The target is a glycosyltransferase family 2 protein from Enterococcus innesii: MNKIAIVVLNYENYWDTIECLISLLEQKECNIEIIVIDNGSKNESIDYLKEFSDYPNITIISSPENLGFSQGNNIGIHYAIETLKIKKVFVLNNDTIIDDEFFFES

The starting design is an 87-residue minibinder: QSDPAVTVAAYGPDGRLLQTRQLPRRDGDDDDALVDAVLDELLDALERYEPTILAVLRSRRSARRSAKRLLRESFRLFREAPDAAAQ

A model of the two together, with the target as the first chain:
């Protein structure tokens, strides 16, 4: 199985996240698992994002608080690798600049 | 805000950063030129490494008109990445 996991971090800007999800769902040639991390949003993000739980290839994971960019994405990355056993992970985030501390693994 | 417009980063299976590039929007560049530059950096990273994790991150303000193309093409390149051992 040649699945790829796509990790998308959401913090309050849920319309950007939804636009991204719709674009990903239009890609019909791929075996993809989409993992959306709501990183402790205080607005209506989770209400809108959970509507995507009806898709069999989309997983929504909520953090009770904002863990920052790196730790938030690590939730999705660990889920993809450790739970779904997927070998390739593609990370998308419209609002953040990556630094050296991206992906703090054990 | 014009910097950085897009970041490309590749990570190995242990999560160690293998390569990162930050591509700013330059005065006069349109979204397609920025996307083409990102795709060139992505191809370079994929040819050098067998990354487990690839991050392609776009500023909300940059590459907006070409965001769908950026996502589709970068994902396709990552999925189709050449086997460096076979070359």
């Amino acid at each position: 199985m040649n699945k790829i996991a796509i990790v998308v971090l959401n913090y309050e800007n849920y319309w950007d996240t939804i636009e991204c999800l719709i674009s990903l769902l239009e890609q019909k040639e791929c075996n993809i698992e989409i993992i959306v991390i709501d990183n402790g949003s205080k607005n209506e993000s989770i209400d809108y994002l959970k509507e995507f739980s009806d898709y069999p290839n989309i997983t929504i994971i909520s953090s009770p608080e904002n863990l920052g960019f790196s730790q938030g994405n690590n939730i999705g990355i660990h889920y993809a690798i450790e739970t779904l056993k997927i070998k390739k992970v593609f990370v998308l985030n419209n609002d953040t600049i990556i630094d050296d501390e991206f992906f703090f693994e054990s | 805000q014009s910097d950085p417009a897009v970041t490309v980063a590749a990570y190995g299976p242990d999560g160690r950063l293998l390569q990162t590039r930050q591509l700013p929007r330059r005065d006069g560049d349109d979204d397609d030129a920025l996307v083409d530059a990102v795709l060139d950096e992505l191809l370079d990273a994929l040819e050098r490494y067998e990354p487990t994790i690839l991050a392609v991150l776009r500023s909300r303000r940059s590459a907006r008109r070409s965001a769908k193309r950026l996502l589709r093409e970068s994902f396709r390149l990552f999925r189709e990445a050449p086997d460096a051992a076979a070359q």

The site centres on the target strand running from Lys88 to Val91, flanked by hydrophobic residues such as Ile4, Ile6, Ile77 and Phe102. The binder pairs its third strand with this strand and lays its second helix alongside. All structures and binding effects here are model predictions, and experiments might show otherwise. Each variant is compared with the parent, the best design so far, and mutations are always in the binder.

## Variant 1

Problem: What is the net effect on binding of Leu57Glu?

Solution: Essentially none is predicted, and the parent stays. Leu57, on the third strand, packs against target Phe69, Asn93 and Ile98, whereas glutamate only grazes Asn93. The pose shifts, and other contacts go, including binder Lys68's salt bridge to target Glu26. Why these losses cost so little is unclear.

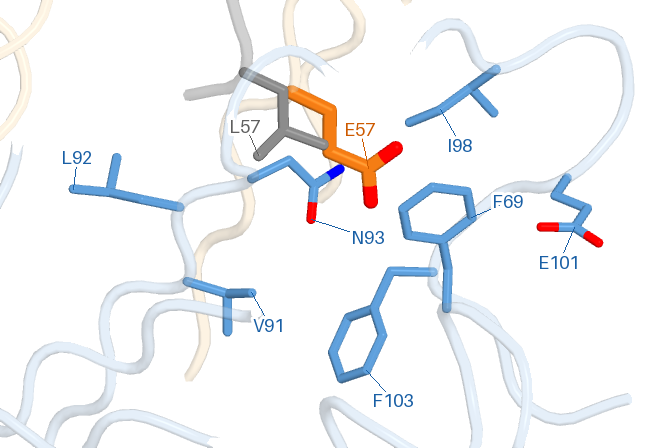
Leu57Glu near target Phe69, Asn93 and Ile98, with the old side chain gray, the new one orange and target residues blue. These views use one predicted model apiece and draw its polar contacts as dashes; a bond that most other predictions lack is treated as absent in the text.

## Variant 2

Problem: How would you characterise the impact of Arg16Lys+Leu54Phe on the bound state?

Solution: It is predicted to be destabilised, with no reliable pose. In the parent, loop residue Arg16 just brushes target Glu105, while Leu54 makes backbone hydrogen bonds to target Val89 and Val91 and rests on Phe90. An aromatic ring may crowd this strand pairing, though neither mutation is tested alone.

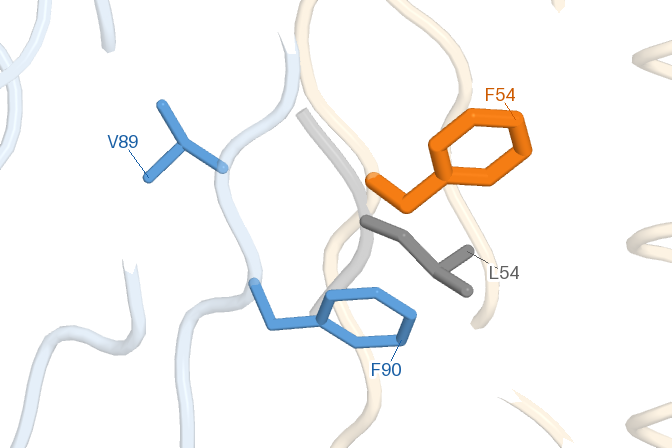
Leu54Phe beside target Val89 and Phe90.

## Variant 3

Problem: Might Tyr11Asn+Phe75Ile be expected to bind the target more poorly?

Solution: Yes, much poorer binding is expected, and no convincing complex emerges. Tyr11, on the first strand, lies against target Phe102 and Phe103. Phe75, on the second helix, contacts target Ile4, Ile6, Cys30, Ile32 and Phe90. Two hydrophobic patches change together, so this variant alone cannot assign blame.

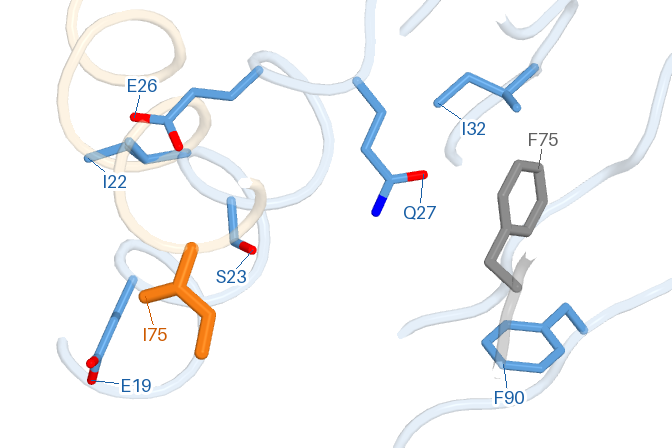
Phe75Ile overlaid on the parent's pose, near target Gln27, Ile32 and Phe90.

## Variant 4

Problem: What is the net effect of giving the parent Thr52Ser?

Solution: A large loss in binding is predicted, leaving the pose uncertain. Thr52 hydrogen-bonds to target Val89 through its backbone, which serine could also do, so the contacts do not explain the result. Threonine's branched side chain favors extended strands and may hold this one in shape.

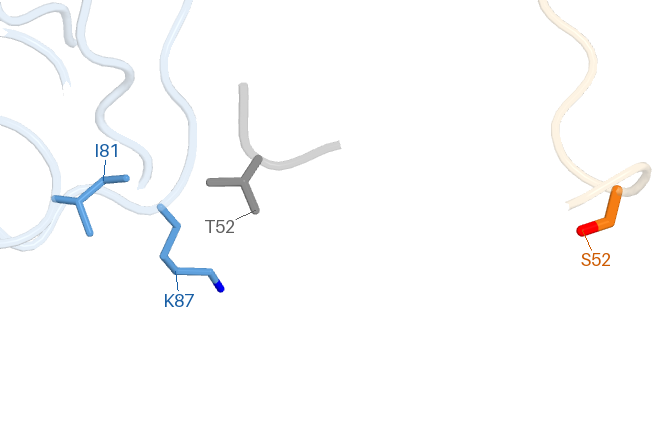
Thr52Ser overlaid on the parent's pose, near target Ile81 and Lys87.

## Variant 5

Problem: How does Leu54Trp+Arg79Ile affect the bound state?

Solution: It is greatly destabilised in the model, which finds no dependable pose. Arg79, on the second helix, normally touches target Ile4. Both variants with an aromatic residue at 54 fare badly, suggesting limited room beside target Phe90, but each carries a second mutation.

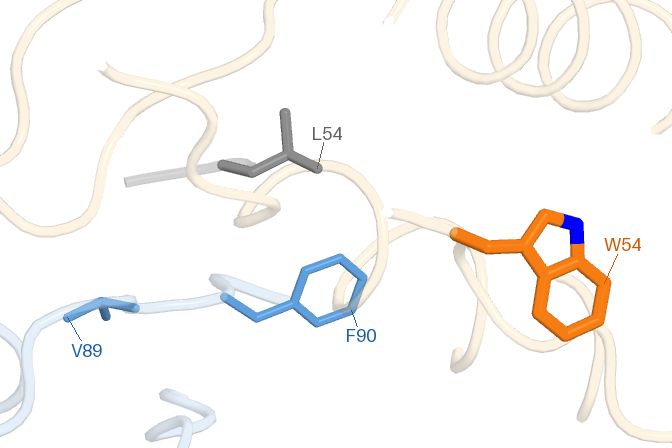
Leu54Trp overlaid on the parent's pose, beside target Val89 and Phe90.

## Variant 6

Problem: Might Phe75Ile alone be expected to weaken binding?

Solution: No; it is predicted to bind better, and it becomes the parent. Isoleucine keeps target Ile6, Ile32 and Phe90 while giving up Ile4 and Cys30. Binder Arg79 now reaches target Glu29 and Ile32, and binder Ala81 makes a backbone hydrogen bond to target Lys88, although Tyr11 loses target Phe102. The smaller side chain may let the helix settle more comfortably. This also points to Tyr11Asn as the likely problem in variant 3.

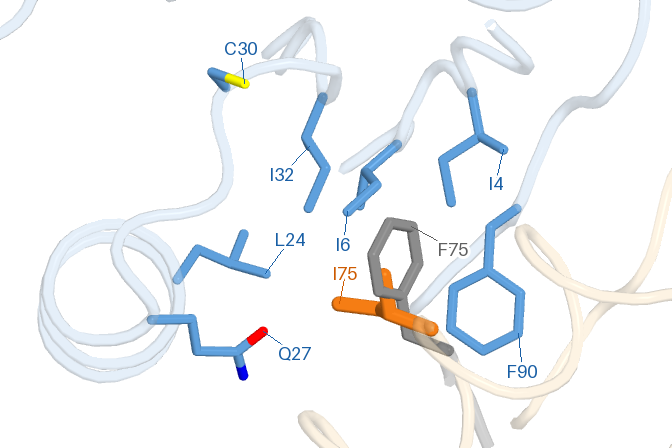
Phe75Ile among target Ile4, Ile6, Ile32 and Phe90.

## Variant 7

Problem: What net change in binding follows from Ala55Glu?

Solution: The prediction is a large loss, with no credible pose. Ala55 makes only slight contact with target Val91, but it sits in the middle of the paired strand. Glutamate probably forces bulk and charge into a tight, nonpolar space.

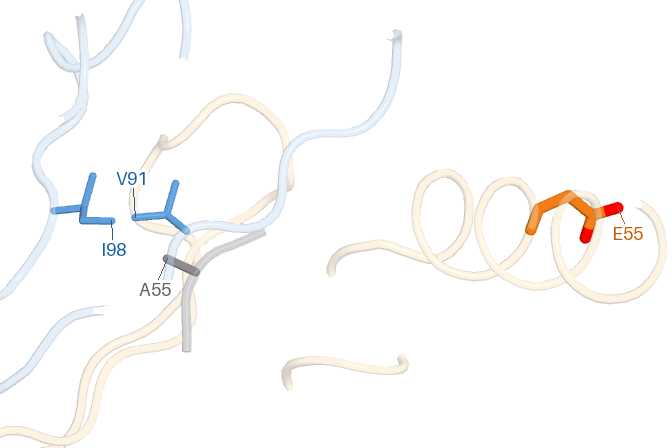
Ala55Glu overlaid on the parent's pose, near target Val91 and Ile98.

## Variant 8

Problem: How would you describe the impact of Ile75Leu on the bound state?

Solution: Its modelled stability is about the same, so isoleucine stays. Leucine holds target Ile6 and Phe90 but loses Ile32, while binder Leu57 picks up target Val91 and Leu92. Either medium-sized aliphatic side chain seems to suit this patch.

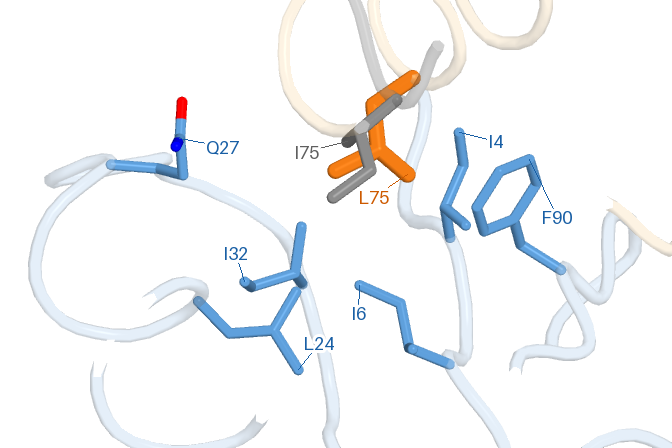
Ile75Leu near target Ile6, Ile32 and Phe90.

## Variant 9

Problem: Might Leu71Val+Arg79Ala be expected to bind more poorly?

Solution: No; better binding is predicted, and both mutations are carried forward. Val71 keeps target Leu92 but drops leucine's contacts with Ser23 and Leu24. Ala79 gives up arginine's salt bridge to target Glu29, along with Asn2 and Ile32, and rests on Met1 and Ile4. Binder Arg72 gains a backbone hydrogen bond to target Gln27, and Ile75 reaches target Cys30. Smaller side chains may seat the helix better, but the credit cannot be divided.

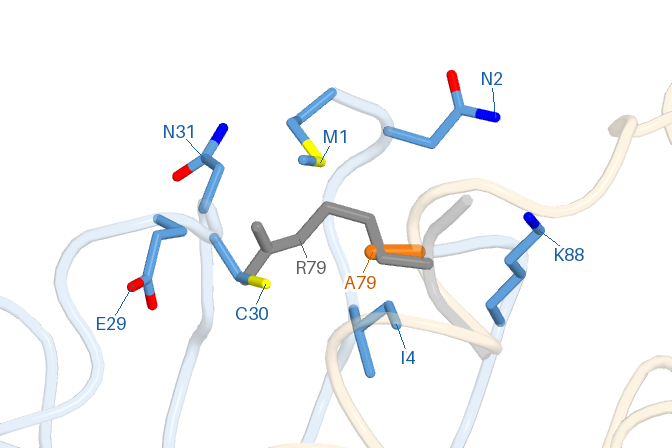
Arg79Ala near target Met1, Ile4 and Glu29.

## Variant 10

Problem: What is the net effect on binding of Tyr11Leu?

Solution: No real change is predicted, and tyrosine is kept. In this parent it packs against target Phe102 and Phe103 and hydrogen-bonds to the Phe102 backbone. Leucine retains only Phe103. Given the asparagine result, hydrophobic character may matter more here than the hydrogen bond.

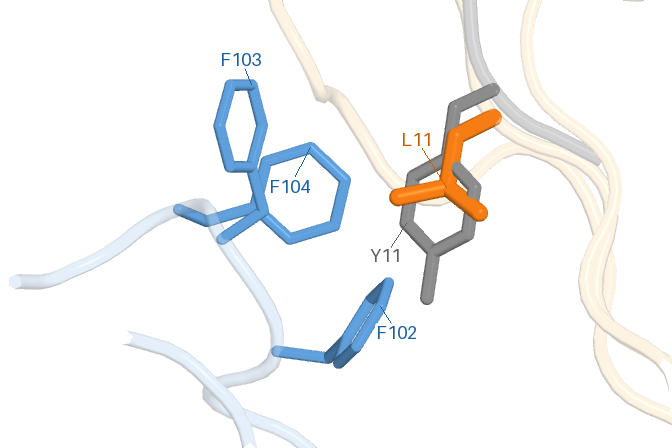
Tyr11Leu beside target Phe102, Phe103 and Phe104.

## Variant 11

Problem: What impact does Ala84Pro have on the bound state?

Solution: It is predicted to be stabilised, making this the new parent. Ala84, in the loop after the second helix, has no lasting target contact, whereas proline leans on target Lys88. Binder Ala79 and Ala81 add backbone hydrogen bonds to target Lys88 and Asn2 respectively, while binder Arg58 loses target Asn94 and Asp95. Proline's rigid ring may steady the tail against the target.

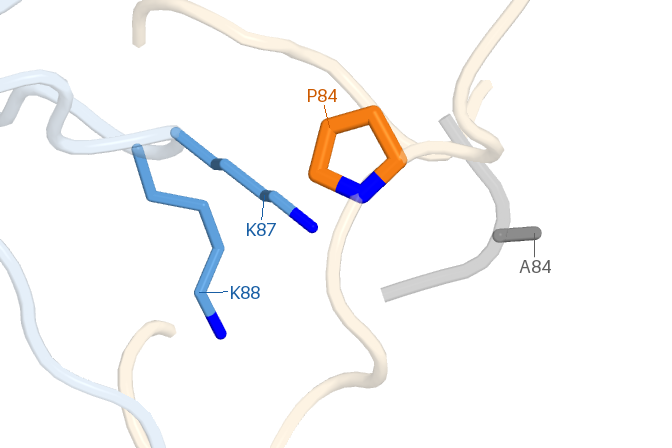
Ala84Pro beside target Lys87 and Lys88.

## Variant 12

Problem: Should Leu57Ser be expected to bind more poorly?

Solution: No; predicted binding is similar, and leucine remains. Serine loses target Phe69 and Asn93, keeps Ile98 and hydrogen-bonds to the Thr96 backbone. Binder Val56 and Arg58 gain backbone hydrogen bonds to target Asn93 and Asp95, perhaps compensating. As with glutamate, leucine's packing appears dispensable.

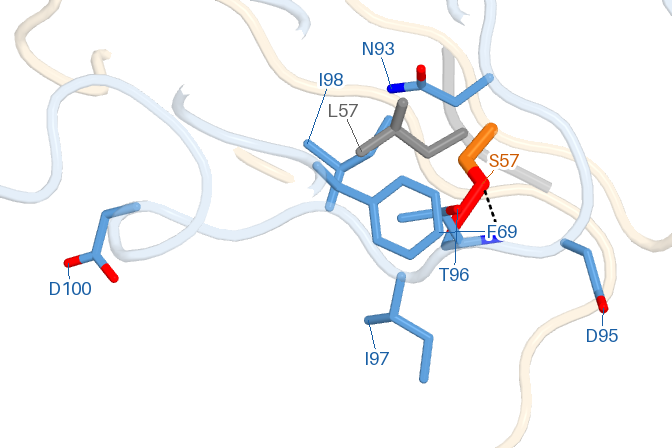
Leu57Ser near target Phe69, Asn93, Thr96 and Ile98.

## Variant 13

Problem: What is the net effect of Ala55Glu in the present parent?

Solution: A large loss is again predicted, without a trustworthy pose. Alanine here grazes target Val91 and Phe102, nonpolar neighbours that offer a carboxylate no partner.

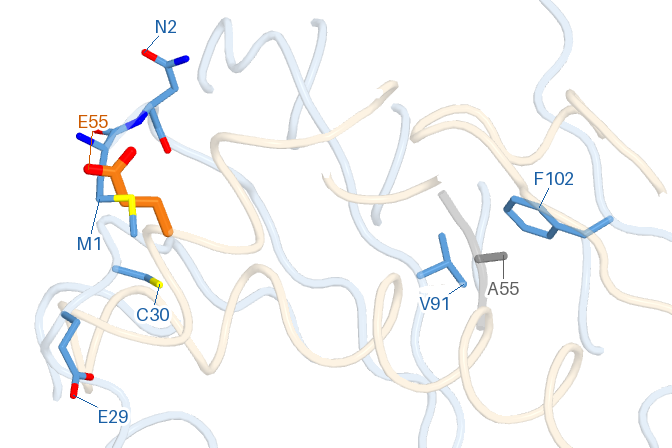
Ala55Glu overlaid on the parent's pose, with target Val91 and Phe102 among the residues drawn.

## Variant 14

Problem: How would you characterise the effect of Ser62Leu on the bound state?

Solution: The model has it stabilised, and the mutation is kept. Neither residue at this loop position contacts the target consistently, so the effect seems indirect. Binder Arg64 and Lys68 gain salt bridges to target Glu19, and Arg72 gains one to target Glu29, while binder Arg60 loses target Asp95. Leucine may help position the start of the helix.

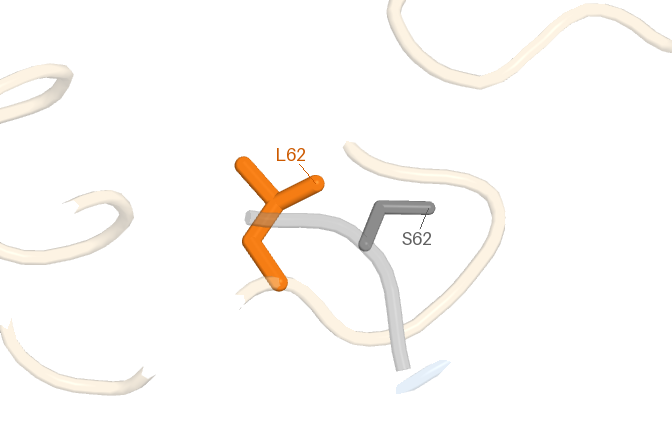
Ser62Leu, with no target residue close enough to be drawn.

## Variant 15

Problem: With Leu62 in place, might Ala55Glu be expected to bind more poorly?

Solution: Yes, far poorer binding is expected, and the pose is again unresolved. Alanine still only skims target Val91. The same outcome in three parents suggests a local clash that changes elsewhere do not relieve.

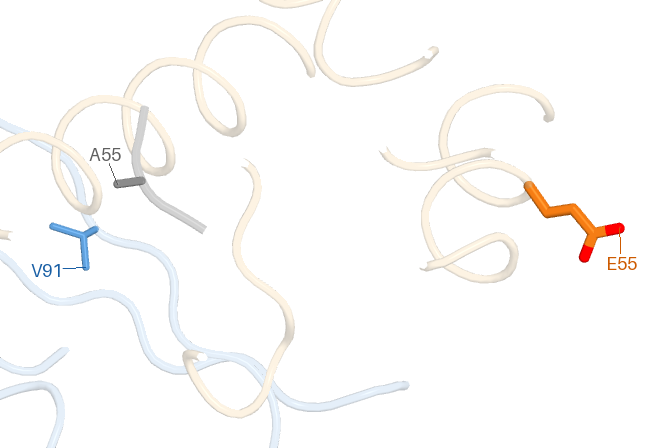
Ala55Glu overlaid on the parent's pose, beside target Val91.

## Variant 16

Problem: What net effect does Arg76Thr have on binding?

Solution: Little or none is predicted, so the parent stands. Arg76, on the second helix, hardly meets target Gln27 and Cys30. Threonine hydrogen-bonds to Gln27, but binder Lys68 loses its salt bridge to target Glu19, possibly cancelling the gain.

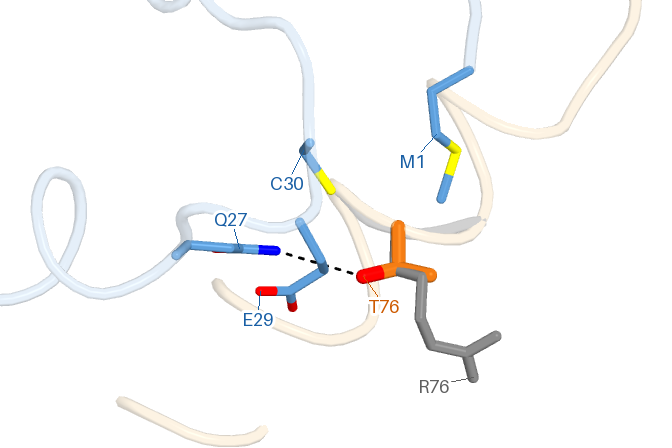
Arg76Thr near target Gln27, Glu29 and Cys30.

## What the target wants

The best design carries Ser62Leu+Leu71Val+Phe75Ile+Arg79Ala+Ala84Pro, and is predicted to bind far better than the start, with a confidently modelled interface.

Its sequence is: QSDPAVTVAAYGPDGRLLQTRQLPRRDGDDDDALVDAVLDELLDALERYEPTILAVLRSRRLARRSAKRLVRESIRLFAEAPDPAAQ

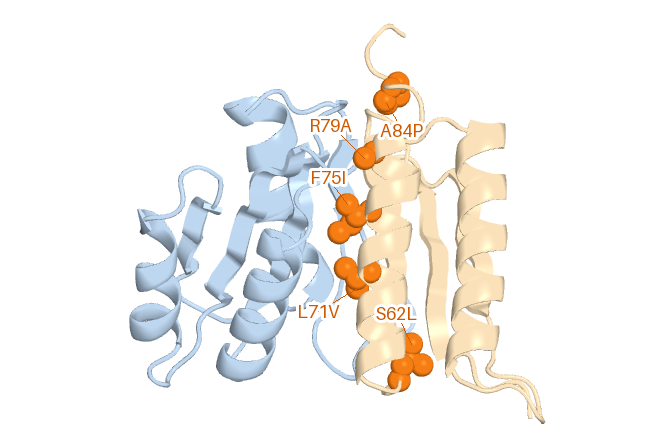
The final complex, with the target pale blue, the binder pale orange and side chains that differ from the start as orange spheres.

The predictions favor an intact strand pairing between binder residues 52 to 56 and target Val89 and Val91, with threonine at 52, leucine at 54 and alanine at 55. They argue against serine at 52, glutamate at 55 and, less certainly, aromatics at 54. Binder position 11 seems to need a hydrophobic residue facing target Phe102 and Phe103, while 57 and 76 tolerate the polar replacements tried.

On the binder's helix, the predictions favor a medium aliphatic residue over phenylalanine at 75, against target Ile6 and Phe90, and the small pair Val71 and Ala79. Binder Phe78, never mutated, covers target Ile4 and Lys88 to Phe90. Around this core, the preferred design has basic residues at 64, 68 and 72 facing target Glu19 and Glu29, leucine in the loop at 62, and proline at 84 against target Lys88.